Client: The target is dihydrofolate reductase: MSLNLVWAQTPAGVIGADGRIPWHVPEDQARFRRLTTGHAVVMGRATWQSLPPRVRPLPGRRNVVLSRDPAFTAPGAEVARSFADALALVGDDETWVIGGRAVLDAALPVADRAEVTLVDLDVPGDTDAPRLDPGEWREQDPDDTTGRWQTSGGVRFRYRTWVRR

The starting minibinder is: DESLAEEFKNATPEQRTNFIYEFLYLLFQSSNGNVSDEELLRELLEQFPSYSEEELRELIREFREMMREFYAENGLYPPFFQ

Consultant: All the structures and binding changes we discuss come from computation, not measurement.

Client: What does Q29V+F80P do to the binder?

Consultant: Predicted affinity stays about level. Binder Q29, in helix 2, grazes target R20 and I21, while loop residue F80 has no stable contact. The variant's pose is too uncertain to say what the replacements touch, so the starting design remains the current lead.

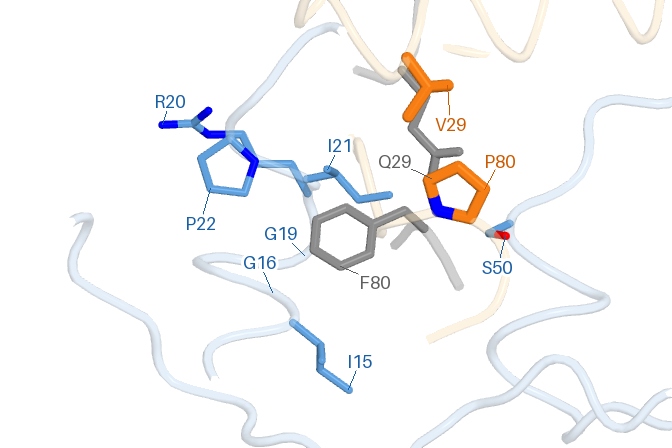
Q29V+F80P near target R20, I21 and S50, with old side chains in gray, new ones in orange and target residues in blue. Here and below, any dashes link polar atoms that lie close in one sampled model; the discussion ignores those that don't recur across predictions.

Client: And F80P alone?

Consultant: It is predicted to leave binding much the same and is not kept. Proline restricts the backbone, but neither it nor phenylalanine makes a lasting target contact here.

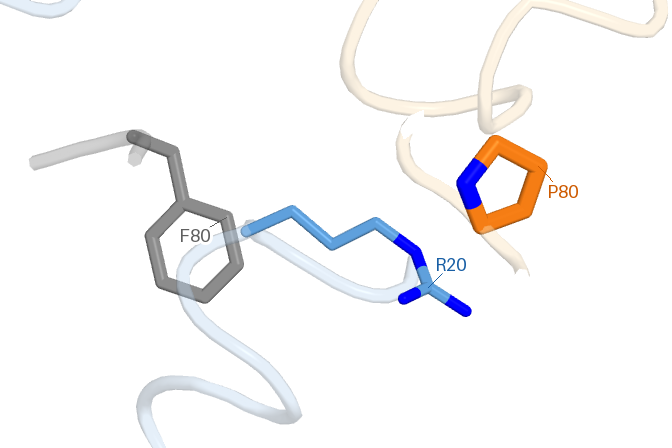
F80P, with target R20.

Client: What about E7D, in helix 1?

Consultant: Predicted affinity hardly moves, and the edit is dropped. Binder E7 rests against target T37, which the shorter aspartate only brushes. Binder S3 loses its hydrogen bond to the T37 backbone, while binder L4 gains contact with target A30. These shifts may offset each other.

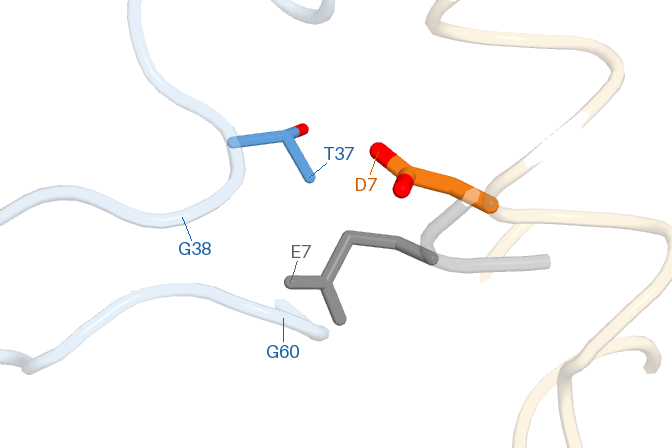
E7D beside target T37, G38 and G60.

Client: How does S3Q+Y21F+F80L fare?

Consultant: Predicted affinity rises, making this the current lead. In helix 1, Q3 trades serine's hydrogen bond to the target T37 backbone for packing against T37 and G38. In helix 2, F21 sheds tyrosine's hydroxyl and still lies against target R54. Binder L80, like F80, finds no consistent partner. Glutamine's longer reach may help, but this step cannot separate the edits.

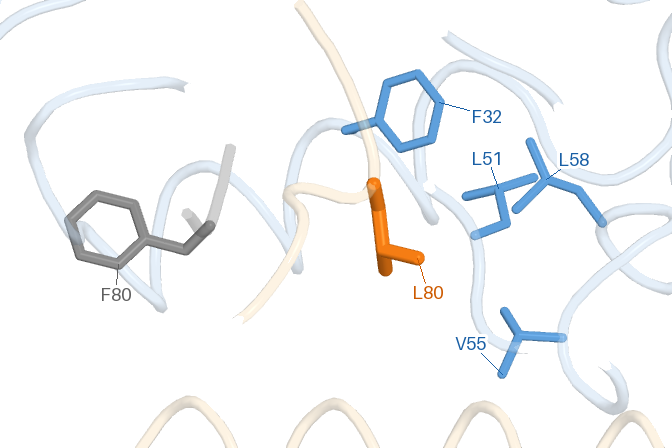
F80L, with target F32, L51, V55 and L58.

Client: What happens with M66W, in helix 4?

Consultant: It is predicted to diminish binding, so methionine stays. Binder M66 nestles against target P52, P53 and R54. A rigid, bulky tryptophan may not fit where a flexible chain does, though that is a guess, since the variant has no reliable pose.

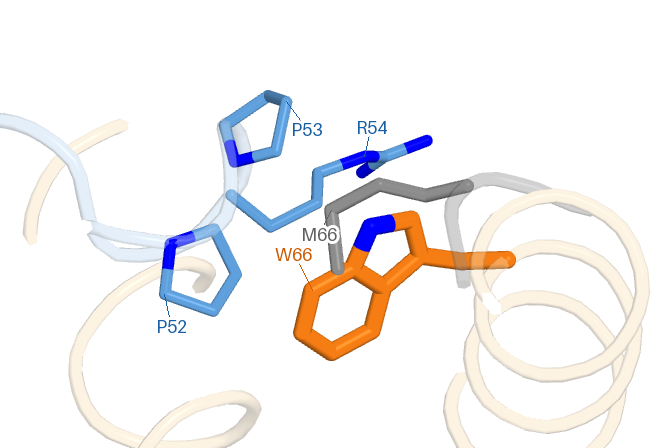
M66W at target P52, P53 and R54.

Client: And L4F+Y25F?

Consultant: The pair is predicted to boost binding and becomes the current lead. Binder F4 covers target R33 and T37 as leucine did, with a larger side chain. In helix 2, F25 keeps tyrosine's contacts with target P52 and V55 and adds L51, a nonpolar patch that plausibly suits a ring without a hydroxyl.

Elsewhere, binder L27 gains packing on target P26 and a backbone hydrogen bond to target Q29, and binder S30 hydrogen-bonds to target H24. Binder E22 loses contact with target R33. Neither edit can take the credit alone.

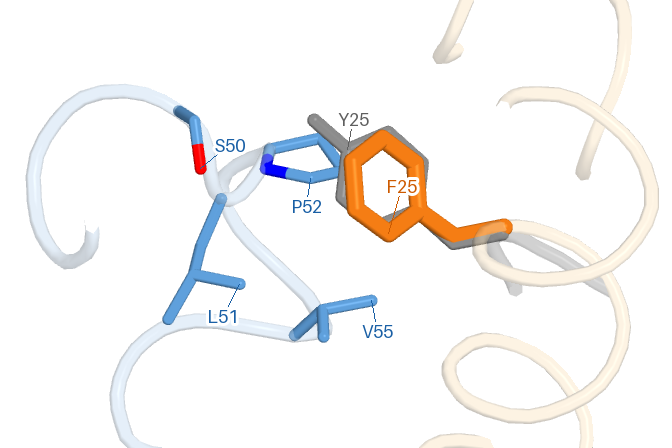
Y25F beside target S50, L51, P52 and V55.

Client: What does F23Q do, in helix 2?

Consultant: Predicted affinity rises, and the current lead takes the edit. Binder F23 only skims target P26 and R33, whereas glutamine hydrogen-bonds to target Q29 and R33. Binder E22 also regains its packing on R33, although binder L27 loses its backbone bond to target Q29. The likely lesson is that an amide serves these polar neighbours better than a loosely placed ring.

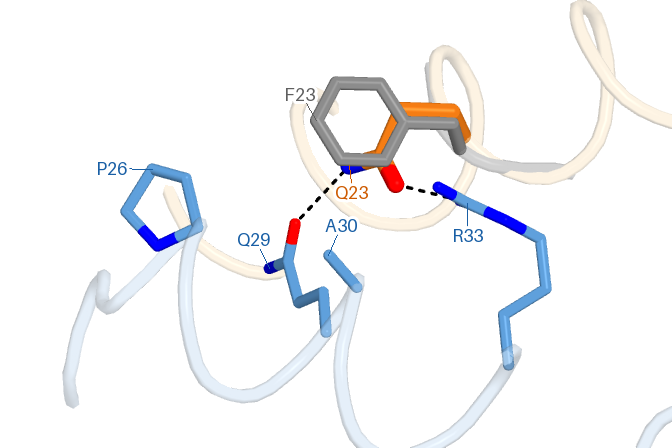
F23Q among target P26, Q29, A30 and R33.

Client: How about F81L, in the tail?

Consultant: Binding is predicted to be about unchanged, so F81 stays. Its ring lies against target T47, and leucine holds no steady contact. That packing seems to contribute little.

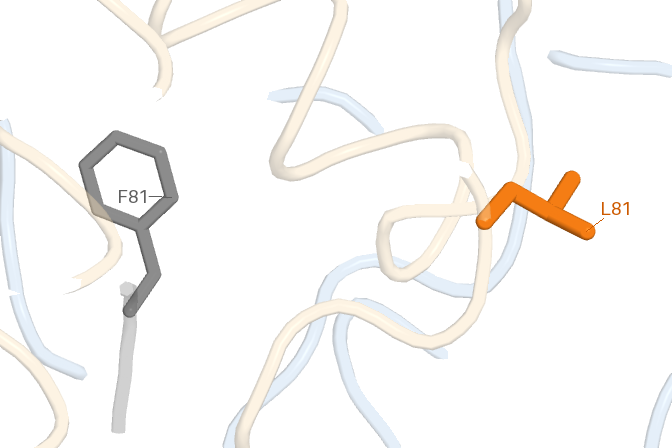
F81L, with no target residue close enough to draw.

Client: And L27D, in helix 2?

Consultant: Predicted affinity falls, and the edit is discarded. Binder L27 lies against target H24 and P26. Aspartate keeps H24 and makes a backbone hydrogen bond to target Q29, but loses P26, and binder Q23 loses its own bond to Q29. A short, charged group is probably a poor substitute for leucine against a proline ring.

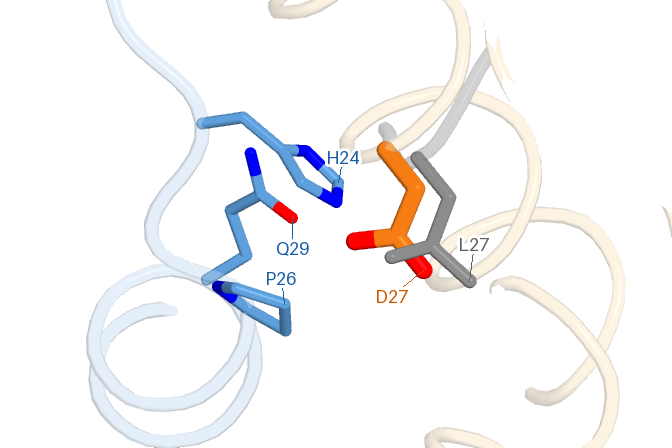
L27D beside target H24, P26 and Q29.

Client: What comes of Q47D, in helix 3?

Consultant: This edit is predicted to diminish binding and is not kept. Binder Q47 hydrogen-bonds to target R33, which aspartate scarcely reaches, and the bond from binder Q23 to target Q29 disappears too. An acid near arginine sounds attractive, but reach appears to matter more here than charge.

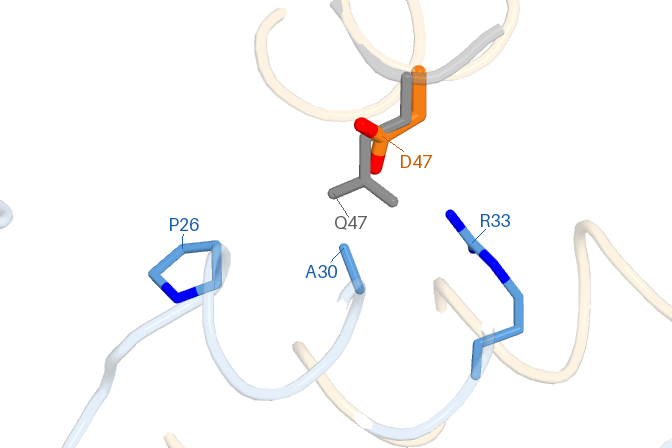
Q47D near target P26, A30 and R33.

Client: What about E14K, in helix 2?

Consultant: Predicted affinity holds roughly steady, as does the current lead. Both side chains merely graze target R54, which may be why reversing the charge matters little. Binder D1 gains a salt bridge to target R34, and binder T17 a hydrogen bond to R54, without evident benefit.

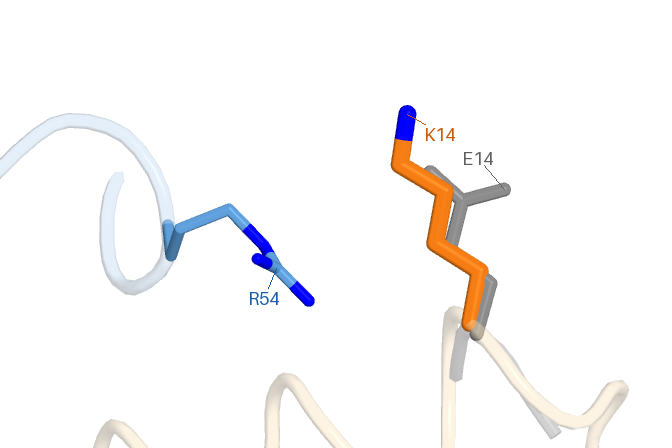
E14K near target R54.

Client: And its neighbour, Q15T?

Consultant: Predicted affinity rises, and this becomes the current lead. Binder Q15 has no stable target contact, threonine just brushes target P59, and binder F19 loses its packing on target G60. The contacts do not explain the gain.

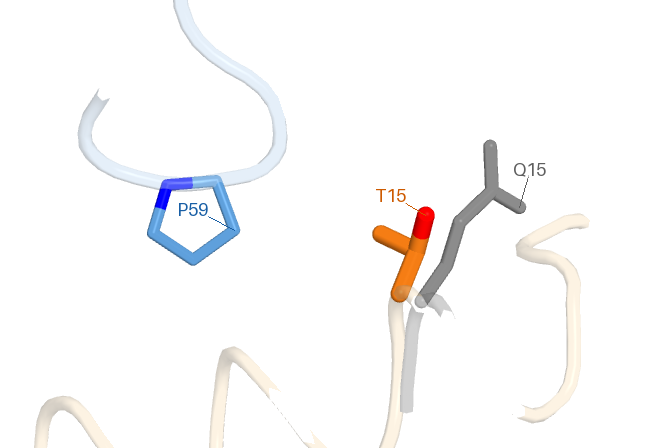
Q15T near target P59.

Client: How does T12S+Y77L do?

Consultant: It makes little difference to predicted binding and is left behind. Both positions lie in binder loops and have no lasting contact with the target, before or after.

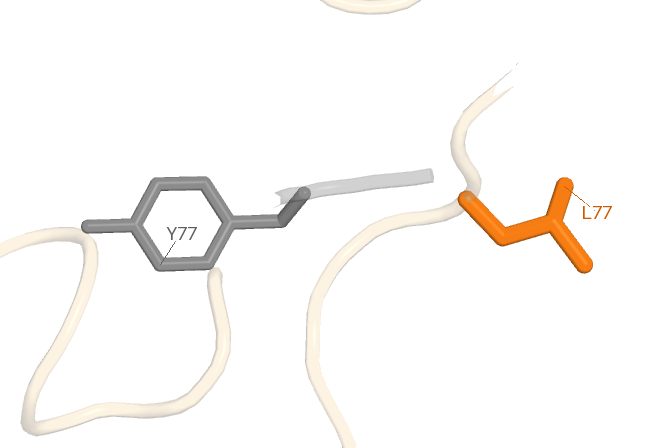
Y77L, with no target residue near enough to show.

Client: What about Q29R+R68K+Y77L?

Consultant: Predicted affinity is essentially flat, so none is adopted. Binder Q29 has no steady partner in the current lead, and the longer arginine only skims target I21 and S50. Binder positions 68, in helix 4, and 77 have no regular target contact with either side chain.

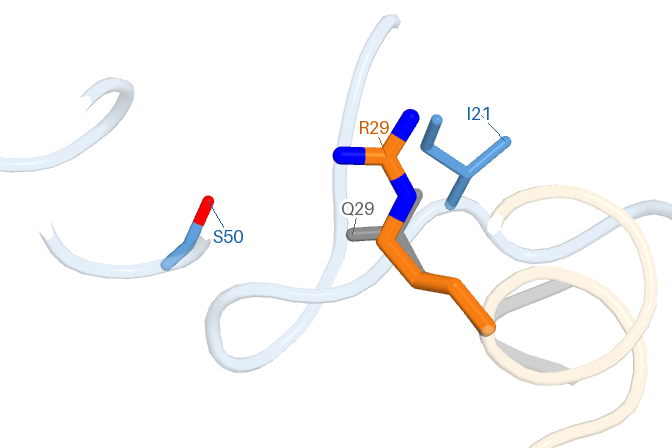
Q29R near target I21 and S50.

Client: And Q29R by itself?

Consultant: Binding is again predicted to be about the same, and the edit is not retained. Arginine makes the same glancing contacts, and binder F19 recovers its packing on target G60. This suggests that the companion edits in the previous step were not masking a benefit.

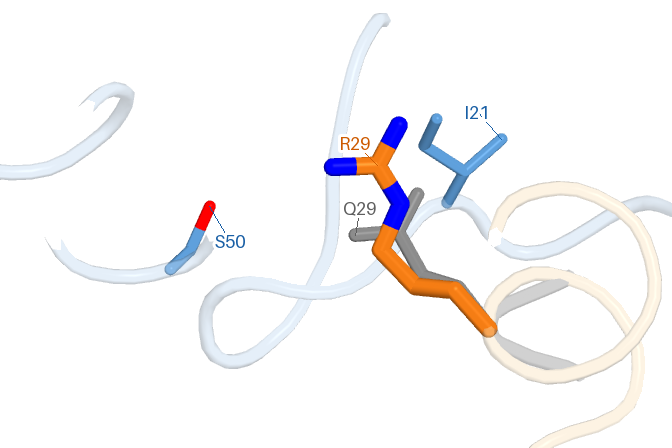
Q29R alone, beside target I21 and S50.

Client: What does R16Q+Q29R do?

Consultant: Predicted affinity shows no real shift, and the current lead stands. Binder position 16, in helix 2, has no stable target contact as arginine or glutamine. Binder R29 still only brushes target I21 and S50, and a hydrogen bond from binder T17 to target R54 again brings no clear gain.

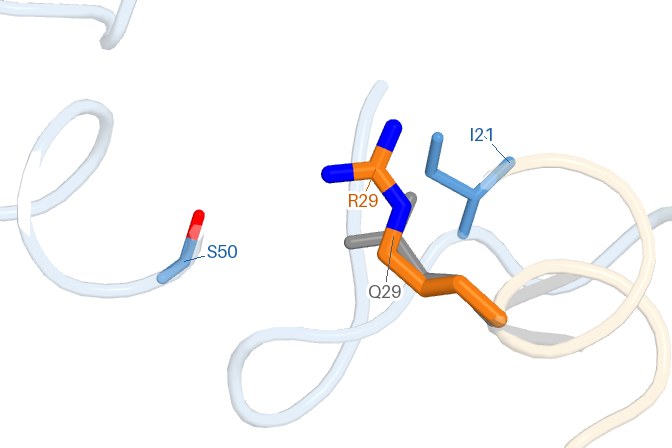
Q29R from the R16Q+Q29R variant, with target I21 and S50.

Client: Which design comes out best overall?

Consultant: The one carrying S3Q+L4F+Q15T+Y21F+F23Q+Y25F+F80L. Its predicted affinity is far above the starting design's, and its interface is modelled with confidence.

Its sequence is: DEQFAEEFKNATPETRTNFIFEQLFLLFQSSNGNVSDEELLRELLEQFPSYSEEELRELIREFREMMREFYAENGLYPPLFQ

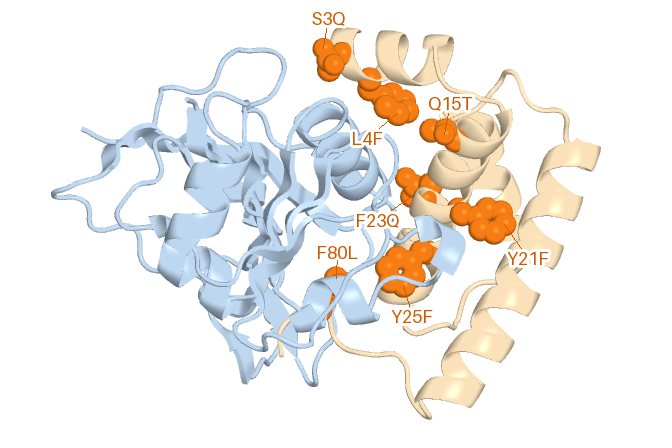
The final complex, with the target in pale blue, the binder in pale orange and side chains that differ from the start as orange spheres.

Client: So what does this target want from a binder?

Consultant: The predictions favor nonpolar packing along the target's stretch from S50 to P59. Binder F25 covers L51, P52 and V55, F21 lies on R54, and M66, M67 and F70 gather around P52 from helix 4. Elsewhere, binder F4 and F19 rest on target R33 and T37, and binder L27 on target H24 and P26. The phenylalanines at 4, 21 and 25 arrive in combined edits, so their individual value is uncertain.

They also favor polar side chains long enough to meet their partners: glutamine at binder 23 for target Q29 and R33, and at binder 47 for R33. Binder E22 forms a salt bridge with target R61, and binder N18 and S30 hydrogen-bond to target R54 and H24 respectively, though no step tests those positions. Threonine is preferred to glutamine at binder 15, for no clear reason.

The edits tried at loosely engaged binder positions, such as 14, 29 and 77, offer little. What the predictions argue against is tryptophan at binder 66, and aspartate in place of the packing leucine at 27 or the hydrogen-bonding glutamine at 47.